Designing a small binder for a charged helix on a Lysobacter protein

How can a small protein grip a helix that offers a little hydrophobic surface amid charged and polar side chains? Covering hydrophobic groups generally helps binding, but polar groups that lose their water need new partners. That is the problem at this site on a putative thioesterase domain-containing protein from an unclassified Lysobacter. The binder is a helical miniprotein of 70 residues. All structures and outcomes here are model predictions, and none has been checked by experiment.

Target sequence: MTVEIHPKLLAEFNAMLPLQHMQARVLDYDGRRMRIAAPLAPNLNDKGTAFGGSMASLMTIGGWLLVSQNLMDDTCHPDVFVTESSSHFSRIVTTDMIATVWLAANSFESLALQMHRRGKVRVRTEAKIEGADGITGAVMSAVYAAIIK

Starting binder sequence: SKLEKDKQLMDSLLDYIEKMFDNPGLSKSDILDIIISAYEIFVKNVDNKELIKEFKKDLVFYLKVLAKMP

A model of the two together, with the target as the first chain:
Amino acid sequence: MTVEIHPKLLAEFNAMLPLQHMQARVLDYDGRRMRIAAPLAPNLNDKGTAFGGSMASLMTIGGWLLVSQNLMDDTCHPDVFVTESSSHFSRIVTTDMIATVWLAANSFESLALQMHRRGKVRVRTEAKIEGADGITGAVMSAVYAAIIK
Amino acid sequence: SKLEKDKQLMDSLLDYIEKMFDNPGLSKSDILDIIISAYEIFVKNVDNKELIKEFKKDLVFYLKVLAKMP
């Protein structure tokens, strides 16, 4: 099942110059998991393998997109900021990369209620990077603040 | 004060409903019944018309979210 990403959010994602240089692209969203892809070649470290900063960036922007997609509607365009993140790099990645991001707890419904009531919410996400072999090379836990203007 | 106690009751009821949206064992009908019960509890214990109006506004939004759930 594929859920359509808000065209305005997709345009914002594609307009970010750092993401353009990484050649990052949205793969899909199934209502639970957001997936972002990037090729290896523009994301090499000094050793010729996947740059950890690129992996962290993909996981971070995947969370931003996940949270924004689910808290944005016709009447609400919250500002979403990553406030904390922690990455663990467990395996060298030598292929193109996929970042997958999801909520660690709460439903998006309960977060929407909190946003409505308080004008802000903290959202915890989990993410992983997989290479082409499907093996996880990195994971991230992150917290986002979403705030109504 | 009475105002502070009424606001605490409102916050407690809203917090409870929000948690029930995260409960996988509850149906939409169960959550609807909880919302109705929360409204009944609040209006039985609170005379402040402005707070009741605020509470209704929040519950109407919660009902809109509930209606969109699969």

The target site runs from Asn106 and Ser107, in a loop, along a helix bearing Glu109, Leu113, His116, Arg117 and Arg118. Residues numbered above 100 always belong to the target, and every mutation is in the binder.

On the binder's first helix, Asp11, Asp15 and Glu18 form salt bridges with target Arg117, while Leu14 rests against it and Asp22 hydrogen bonds to Asn106, Ser107 and Ser110. Phe21 joins Phe61, Tyr62 and Val65 of the third helix around target Leu113. Each candidate is made from the running best, initially this starting design, and compared with it.

The first candidate combines Asp11Gly, Asp15Leu and Glu18Ser, and predicted binding is much weaker. All three original side chains pair with target Arg117, and Asp15 also pairs with Arg118. Their replacements are uncharged, and the model no longer places the binder with confidence. Losing the acidic cluster is a plausible cause, although the share of each mutation is unknown.

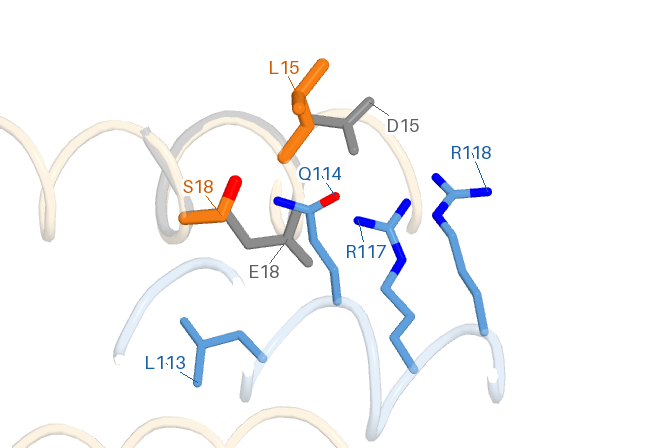
Glu18Ser and Asp15Leu overlaid on the earlier pose near Leu113, Arg117 and Arg118, with old side chains gray, new ones orange and target residues blue. Only one of the repeated predictions is pictured each time, with dashes for its possible hydrogen bonds; only those that persist from model to model count as bonds in the text.

Phe21Leu is strongly disfavored by the calculation. The original ring, on the first helix, lies against target Ser110 and Leu113, and with leucine no reliable complex emerges. Leucine is hydrophobic too, so the position seems to need the size or flat shape of phenylalanine as well.

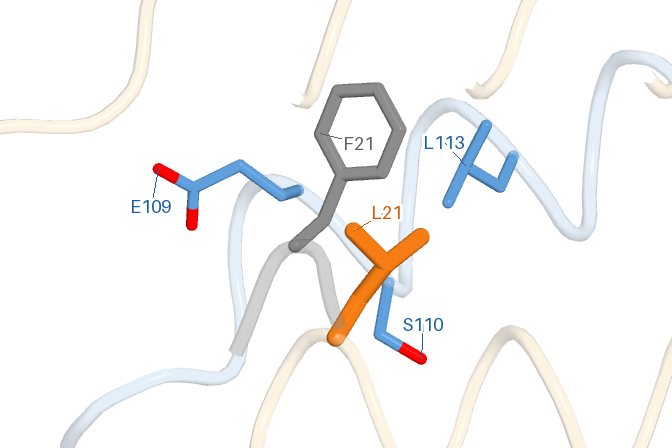
Phe21Leu beside target Glu109, Ser110 and Leu113.

Asp58Asn, on the third helix, is computed to be favorable. The aspartate hydrogen bonds to target His116, whereas asparagine only grazes His116 and Arg117. Elsewhere, Phe21 gains a backbone hydrogen bond to Ser107. A neutral amide may be cheaper to shield from water than a carboxylate, but the contacts alone do not explain the gain. This candidate becomes the running best.

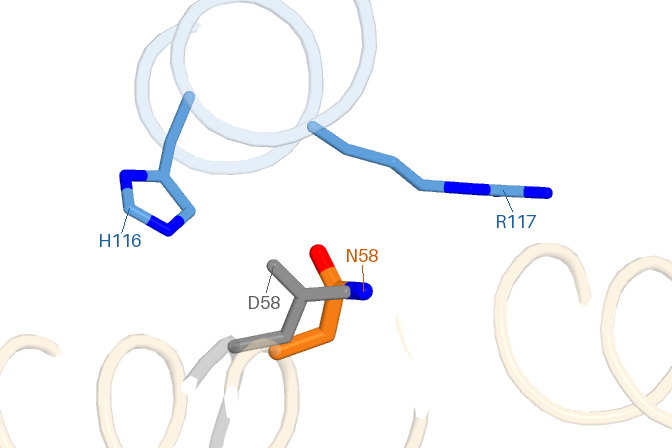
Asp58Asn beside target His116 and Arg117.

With Asp22Ser, Phe61Glu and Tyr62Val together, predicted binding is far weaker. Serine is too short to readily replace Asp22's hydrogen bonds around target Asn106, Ser107 and Ser110. The other mutations exchange the rings covering Leu113 for a charge and a small branched group. The binder's position becomes uncertain, and any of these changes could be responsible.

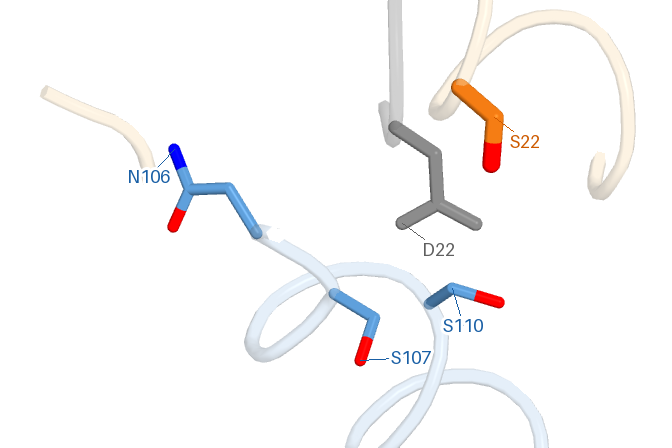
Asp22Ser beside target Asn106, Ser107 and Ser110.

Glu18Ser on its own is computed to be highly unfavorable. Glutamate does two jobs here, lying against target Leu113 while its carboxylate pairs with Arg117. Serine has neither the reach nor the charge, which probably explains why no dependable binding arrangement remains. This mutation alone could account for the first candidate's result.

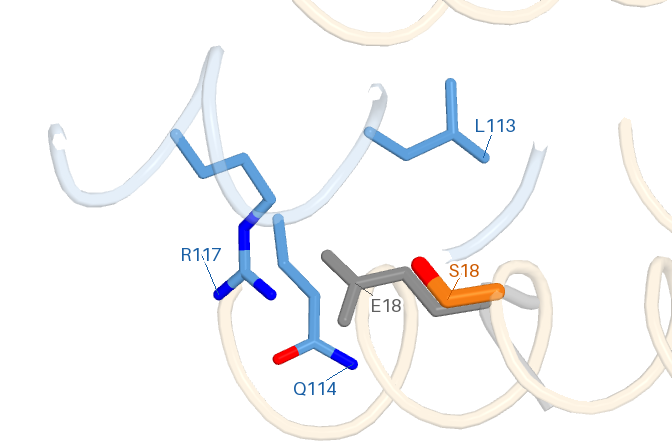
Glu18Ser beside target Leu113, Gln114 and Arg117.

The calculation heavily disfavors the combination of Asp15Asn, Glu18Tyr and Met69Leu, and gives no trustworthy pose. The first two mutations remove acids that face the target's arginines, and the third reshapes a loop residue resting on Glu109. Asparagine and tyrosine can hydrogen bond, but neither balances a positive charge, which may be the main cost.

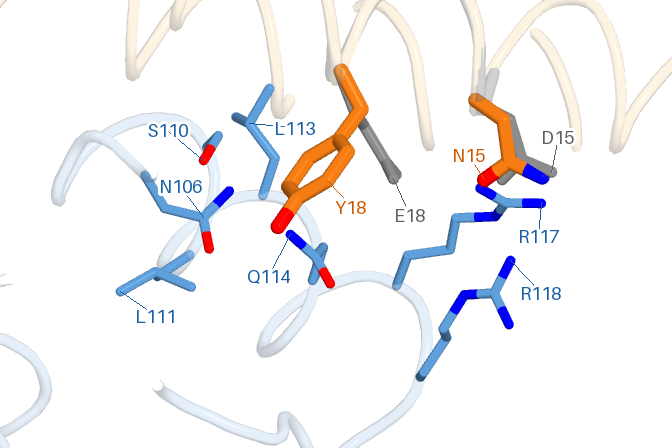
Glu18Tyr and Asp15Asn overlaid on the earlier pose near target Leu113, Gln114, Arg117 and Arg118.

Val65Arg makes predicted binding much weaker. Valine sits against target Glu109 and Leu113, and although an arginine could in principle pair with that glutamate, the model cannot settle on a complex. A long, charged side chain probably fits poorly where a compact hydrophobic one meets the leucine.

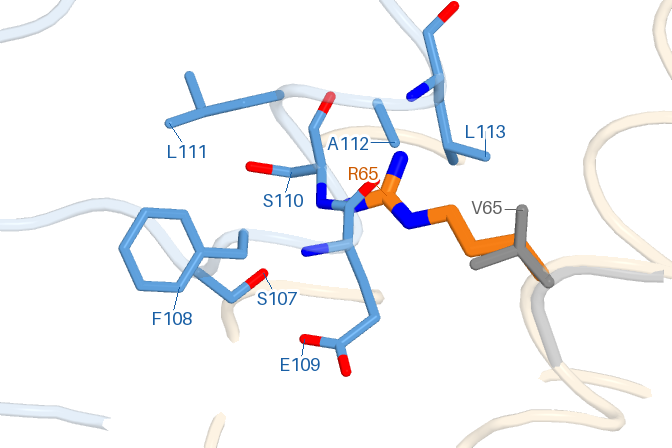
Val65Arg overlaid on the earlier pose near target Glu109, Ala112 and Leu113.

For Phe61Ser, the computed effect is strongly unfavorable. The phenylalanine covers target Leu113 and His116, and with serine the binder has no well-defined placement. A small hydroxyl-bearing side chain would leave much of that surface uncovered, suggesting that the ring's bulk matters.

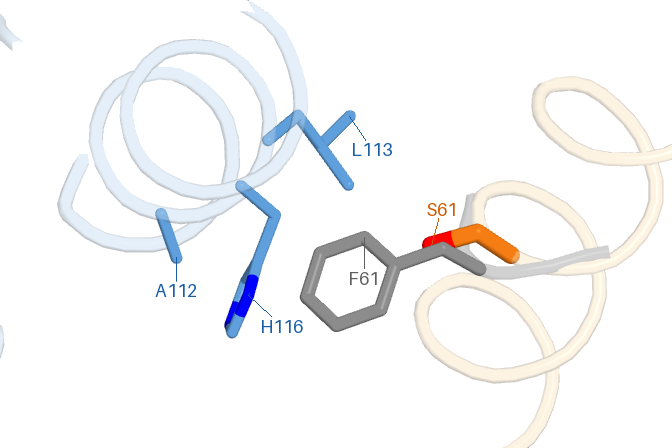
Phe61Ser beside target Ala112, Leu113 and His116.

Next come Asp15Lys, Phe61Tyr and Met69Arg, a set that is strongly disfavored. Lysine puts a positive charge where aspartate pairs with target Arg117 and Arg118. Tyrosine adds a hydroxyl to the ring on Leu113 and His116, and arginine replaces the methionine beside Glu109. Repulsion at position 15 is a reasonable suspect, but with three changes and no reliable structure, none can be judged separately.

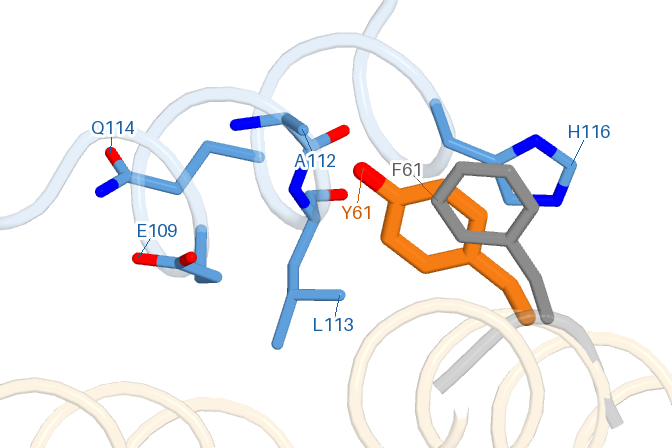
Phe61Tyr overlaid on the earlier pose near target Ala112, Leu113 and His116.

Predicted binding is also far weaker with Leu14Met, Asp15Glu and Glu18Pro, and the pose is uncertain. All three positions originally contact target Arg117. The first two mutations broadly preserve their chemistry, but proline removes a salt bridge and lacks the backbone NH that a helix needs. It is the likeliest cause, though it is not tested alone.

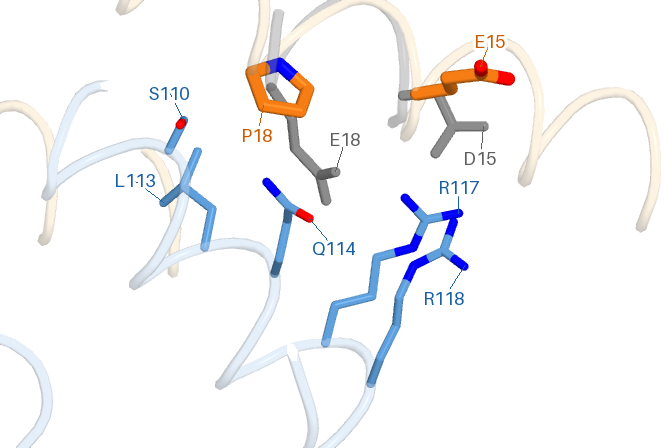
Glu18Pro and Asp15Glu overlaid on the earlier pose near target Leu113, Arg117 and Arg118.

Asp15Gln, Glu18Tyr and Tyr62Phe are together computed to be very unfavorable, with no convincing complex. Phenylalanine retains a ring at position 62, where tyrosine contacts target Leu113, but the acids at 15 and 18 are again neutralized. The result fits a need for negative charge opposite Arg117 and says little about the tyrosine's hydroxyl.

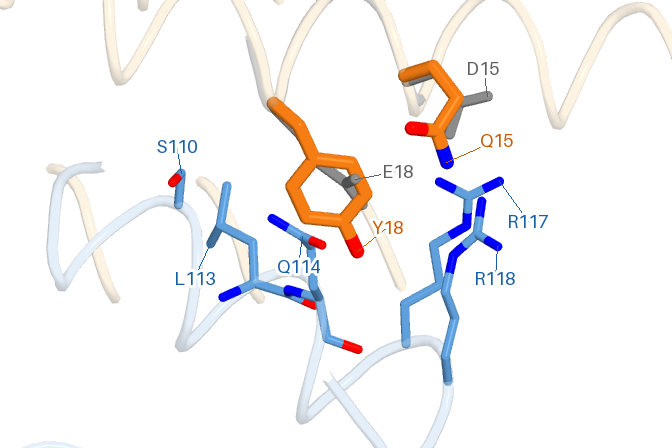
Glu18Tyr and Asp15Gln overlaid on the earlier pose near target Leu113, Arg117 and Arg118.

Met69Arg alone is favored by the calculation. Like methionine, arginine lies against target Glu109, and it adds a salt bridge to that residue. Meanwhile Phe21 gains contact with Glu109, giving up its contact with Ser110 and its backbone hydrogen bond to Ser107. The loop probably gives arginine room that position 65 lacks. Notice that this mutation also appears in a disfavored trio above, so a combination can hide a useful change. It joins Asn58 in the running best.

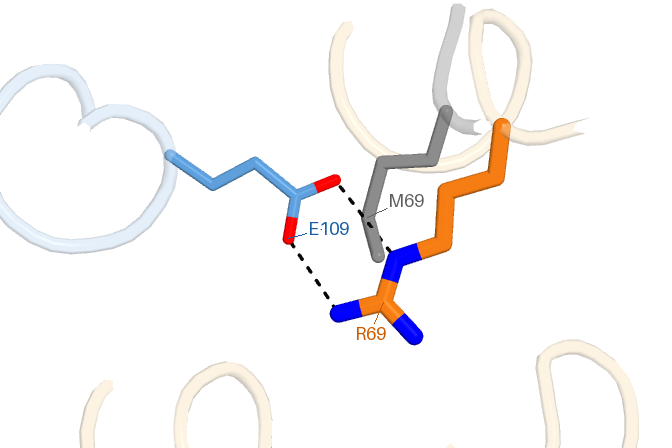
Met69Arg beside target Glu109.

With Asp15Glu, Ser29Ala and Lys57Asp, predicted binding is stronger. Glu15 keeps the salt bridges to target Arg117 and Arg118, although Asp11 loses a backbone hydrogen bond to Arg117. Position 29, on the second helix, has no lasting target contact, and position 57 only brushes His116 before and after. The contacts offer no clear explanation. Glutamate and alanine generally suit helices better than aspartate and serine, which might help, but no one mutation can take the credit. All three enter the running best.

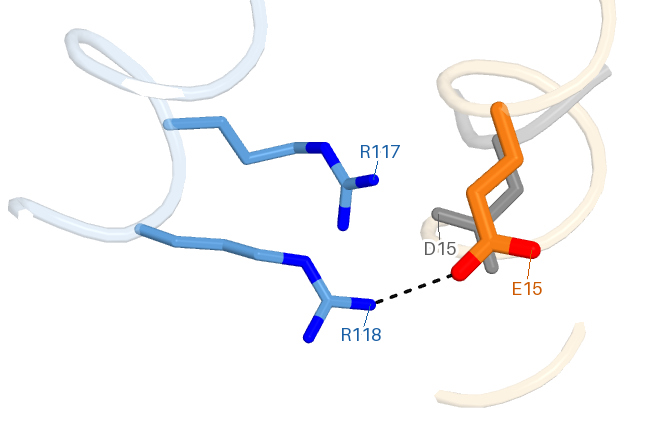
Asp15Glu beside target Arg117 and Arg118.

The combination of Met20Gln, Glu54Lys and Asn58Tyr is computed to be unfavorable. Positions 20 and 54 make no persistent contact with the target in either form. Asn58 by now rests against Arg117, and tyrosine extends that contact to His116, but binder Glu15 loses its salt bridge to Arg117. The ring may disturb the arginine's pairing, though the other mutations could also contribute.

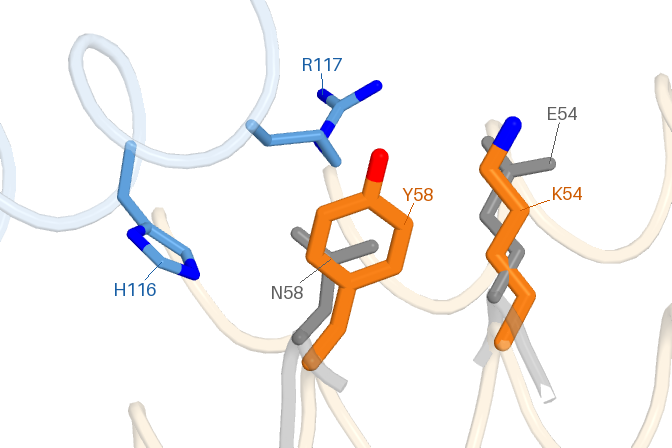
Asn58Tyr and Glu54Lys with target His116 and Arg117.

Asp33Lys gives weaker predicted binding. Neither side chain at this second-helix position makes a steady contact with the target, so the interface does not explain the result. The charge reversal might affect the binder's own fold or its longer-range attraction to the target's arginines.

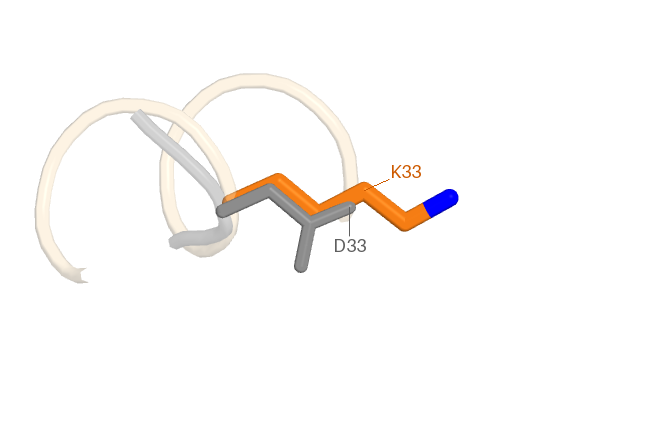
Asp33Lys, with no target residue close enough to be drawn.

Phe21Leu, now made in the updated running best, is again strongly disfavored. Here the ring contacts target Glu109 and Leu113, and leucine once more leaves the complex poorly defined. The mutations accumulated elsewhere do not appear to compensate for the missing ring.

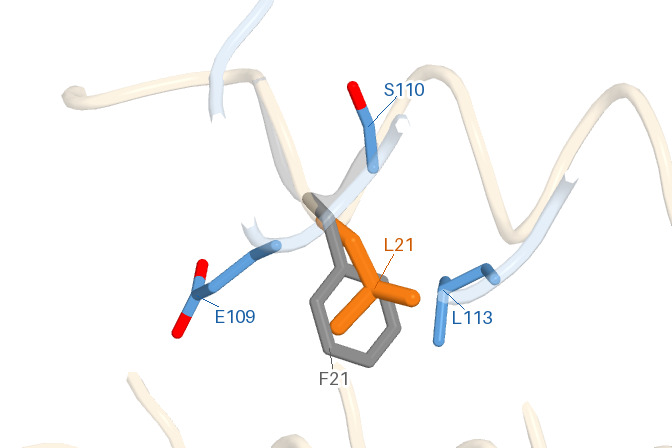
Phe21Leu overlaid on the earlier pose near target Glu109, Ser110 and Leu113.

Glu15Trp is computed to be highly unfavorable. The salt bridges to target Arg117 and Arg118 give way to a glancing contact with Arg117. Tryptophan can stack against arginine in other settings, but this single mutation suggests that position 15 is better served by a negative charge.

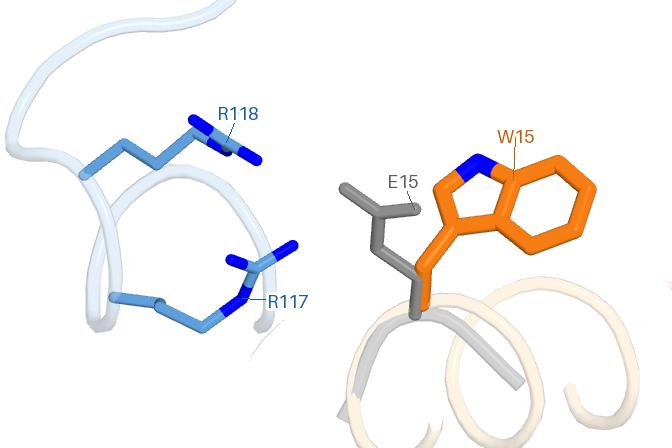
Glu15Trp beside target Arg117 and Arg118.

With Phe21His, predicted binding is much weaker, and the binder cannot be placed reliably. Histidine keeps a flat ring in place of the one on target Glu109 and Leu113, but it is smaller and more polar. Taken with the leucine results, this suggests that position 21 needs a side chain that is both large and hydrophobic.

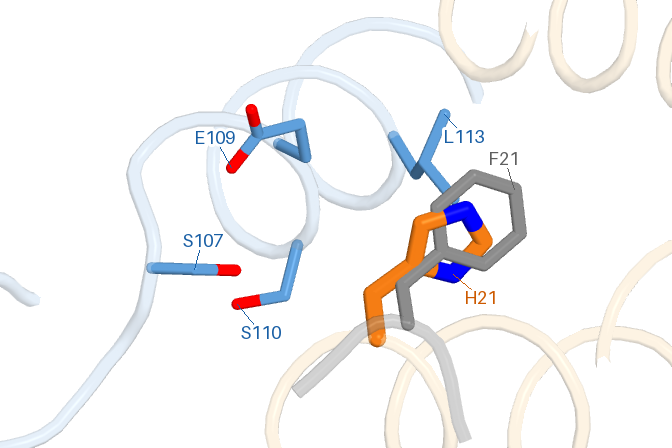
Phe21His near target Ser107, Glu109, Ser110 and Leu113.

Val65Thr is disfavored by the calculation, though less severely than arginine at the same position. Threonine has nearly valine's shape and keeps the contacts with target Glu109 and Leu113. The likely cost is chemical, since a hydroxyl replaces a methyl group in a hydrophobic cluster.

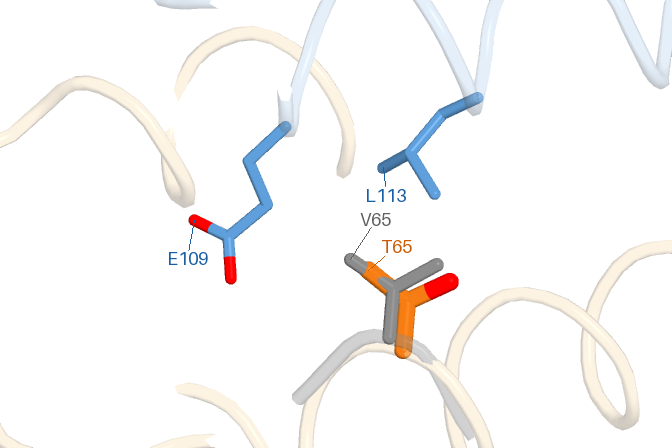
Val65Thr beside target Glu109 and Leu113.

The best design overall carries Asp15Glu, Ser29Ala, Lys57Asp, Asp58Asn and Met69Arg. Its predicted binding is much stronger than that of the starting design, and its interface is modelled with confidence.

Final binder sequence: SKLEKDKQLMDSLLEYIEKMFDNPGLSKADILDIIISAYEIFVKNVDNKELIKEFKDNLVFYLKVLAKRP

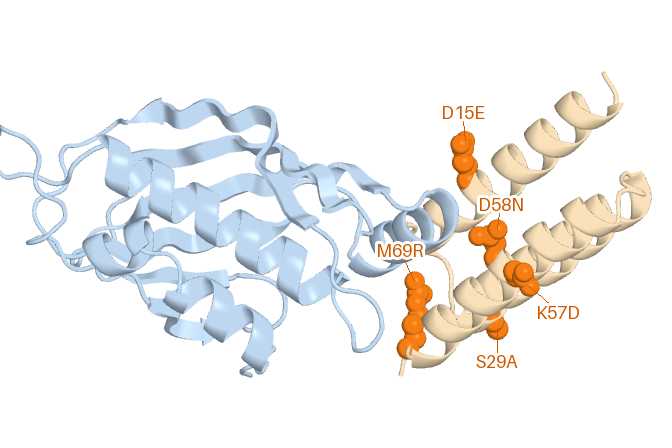
The whole final complex, with the target pale blue, the binder pale orange and the side chains that differ from the start shown as orange spheres.

The predictions favor a binder that covers target Leu113 with hydrophobic side chains and matches the charges on either side. That means phenylalanine at binder positions 21 and 61 and a compact, nonpolar valine at 65. Opposite Arg117 and Arg118, they favor glutamate at 18 and an acid at 15. Opposite Glu109, they favor arginine at loop position 69, and near His116 and Arg117, asparagine over aspartate at 58. Asp11 and Leu14 on Arg117, Tyr62 on Leu113, and Asp22 with its hydrogen bonds to Asn106, Ser107 and Ser110 complete the modelled interface, although none is tested alone. The changes the predictions warn against are shrinking the phenylalanines, putting polar or charged groups into the cluster around Leu113, and removing the acids that face the arginines.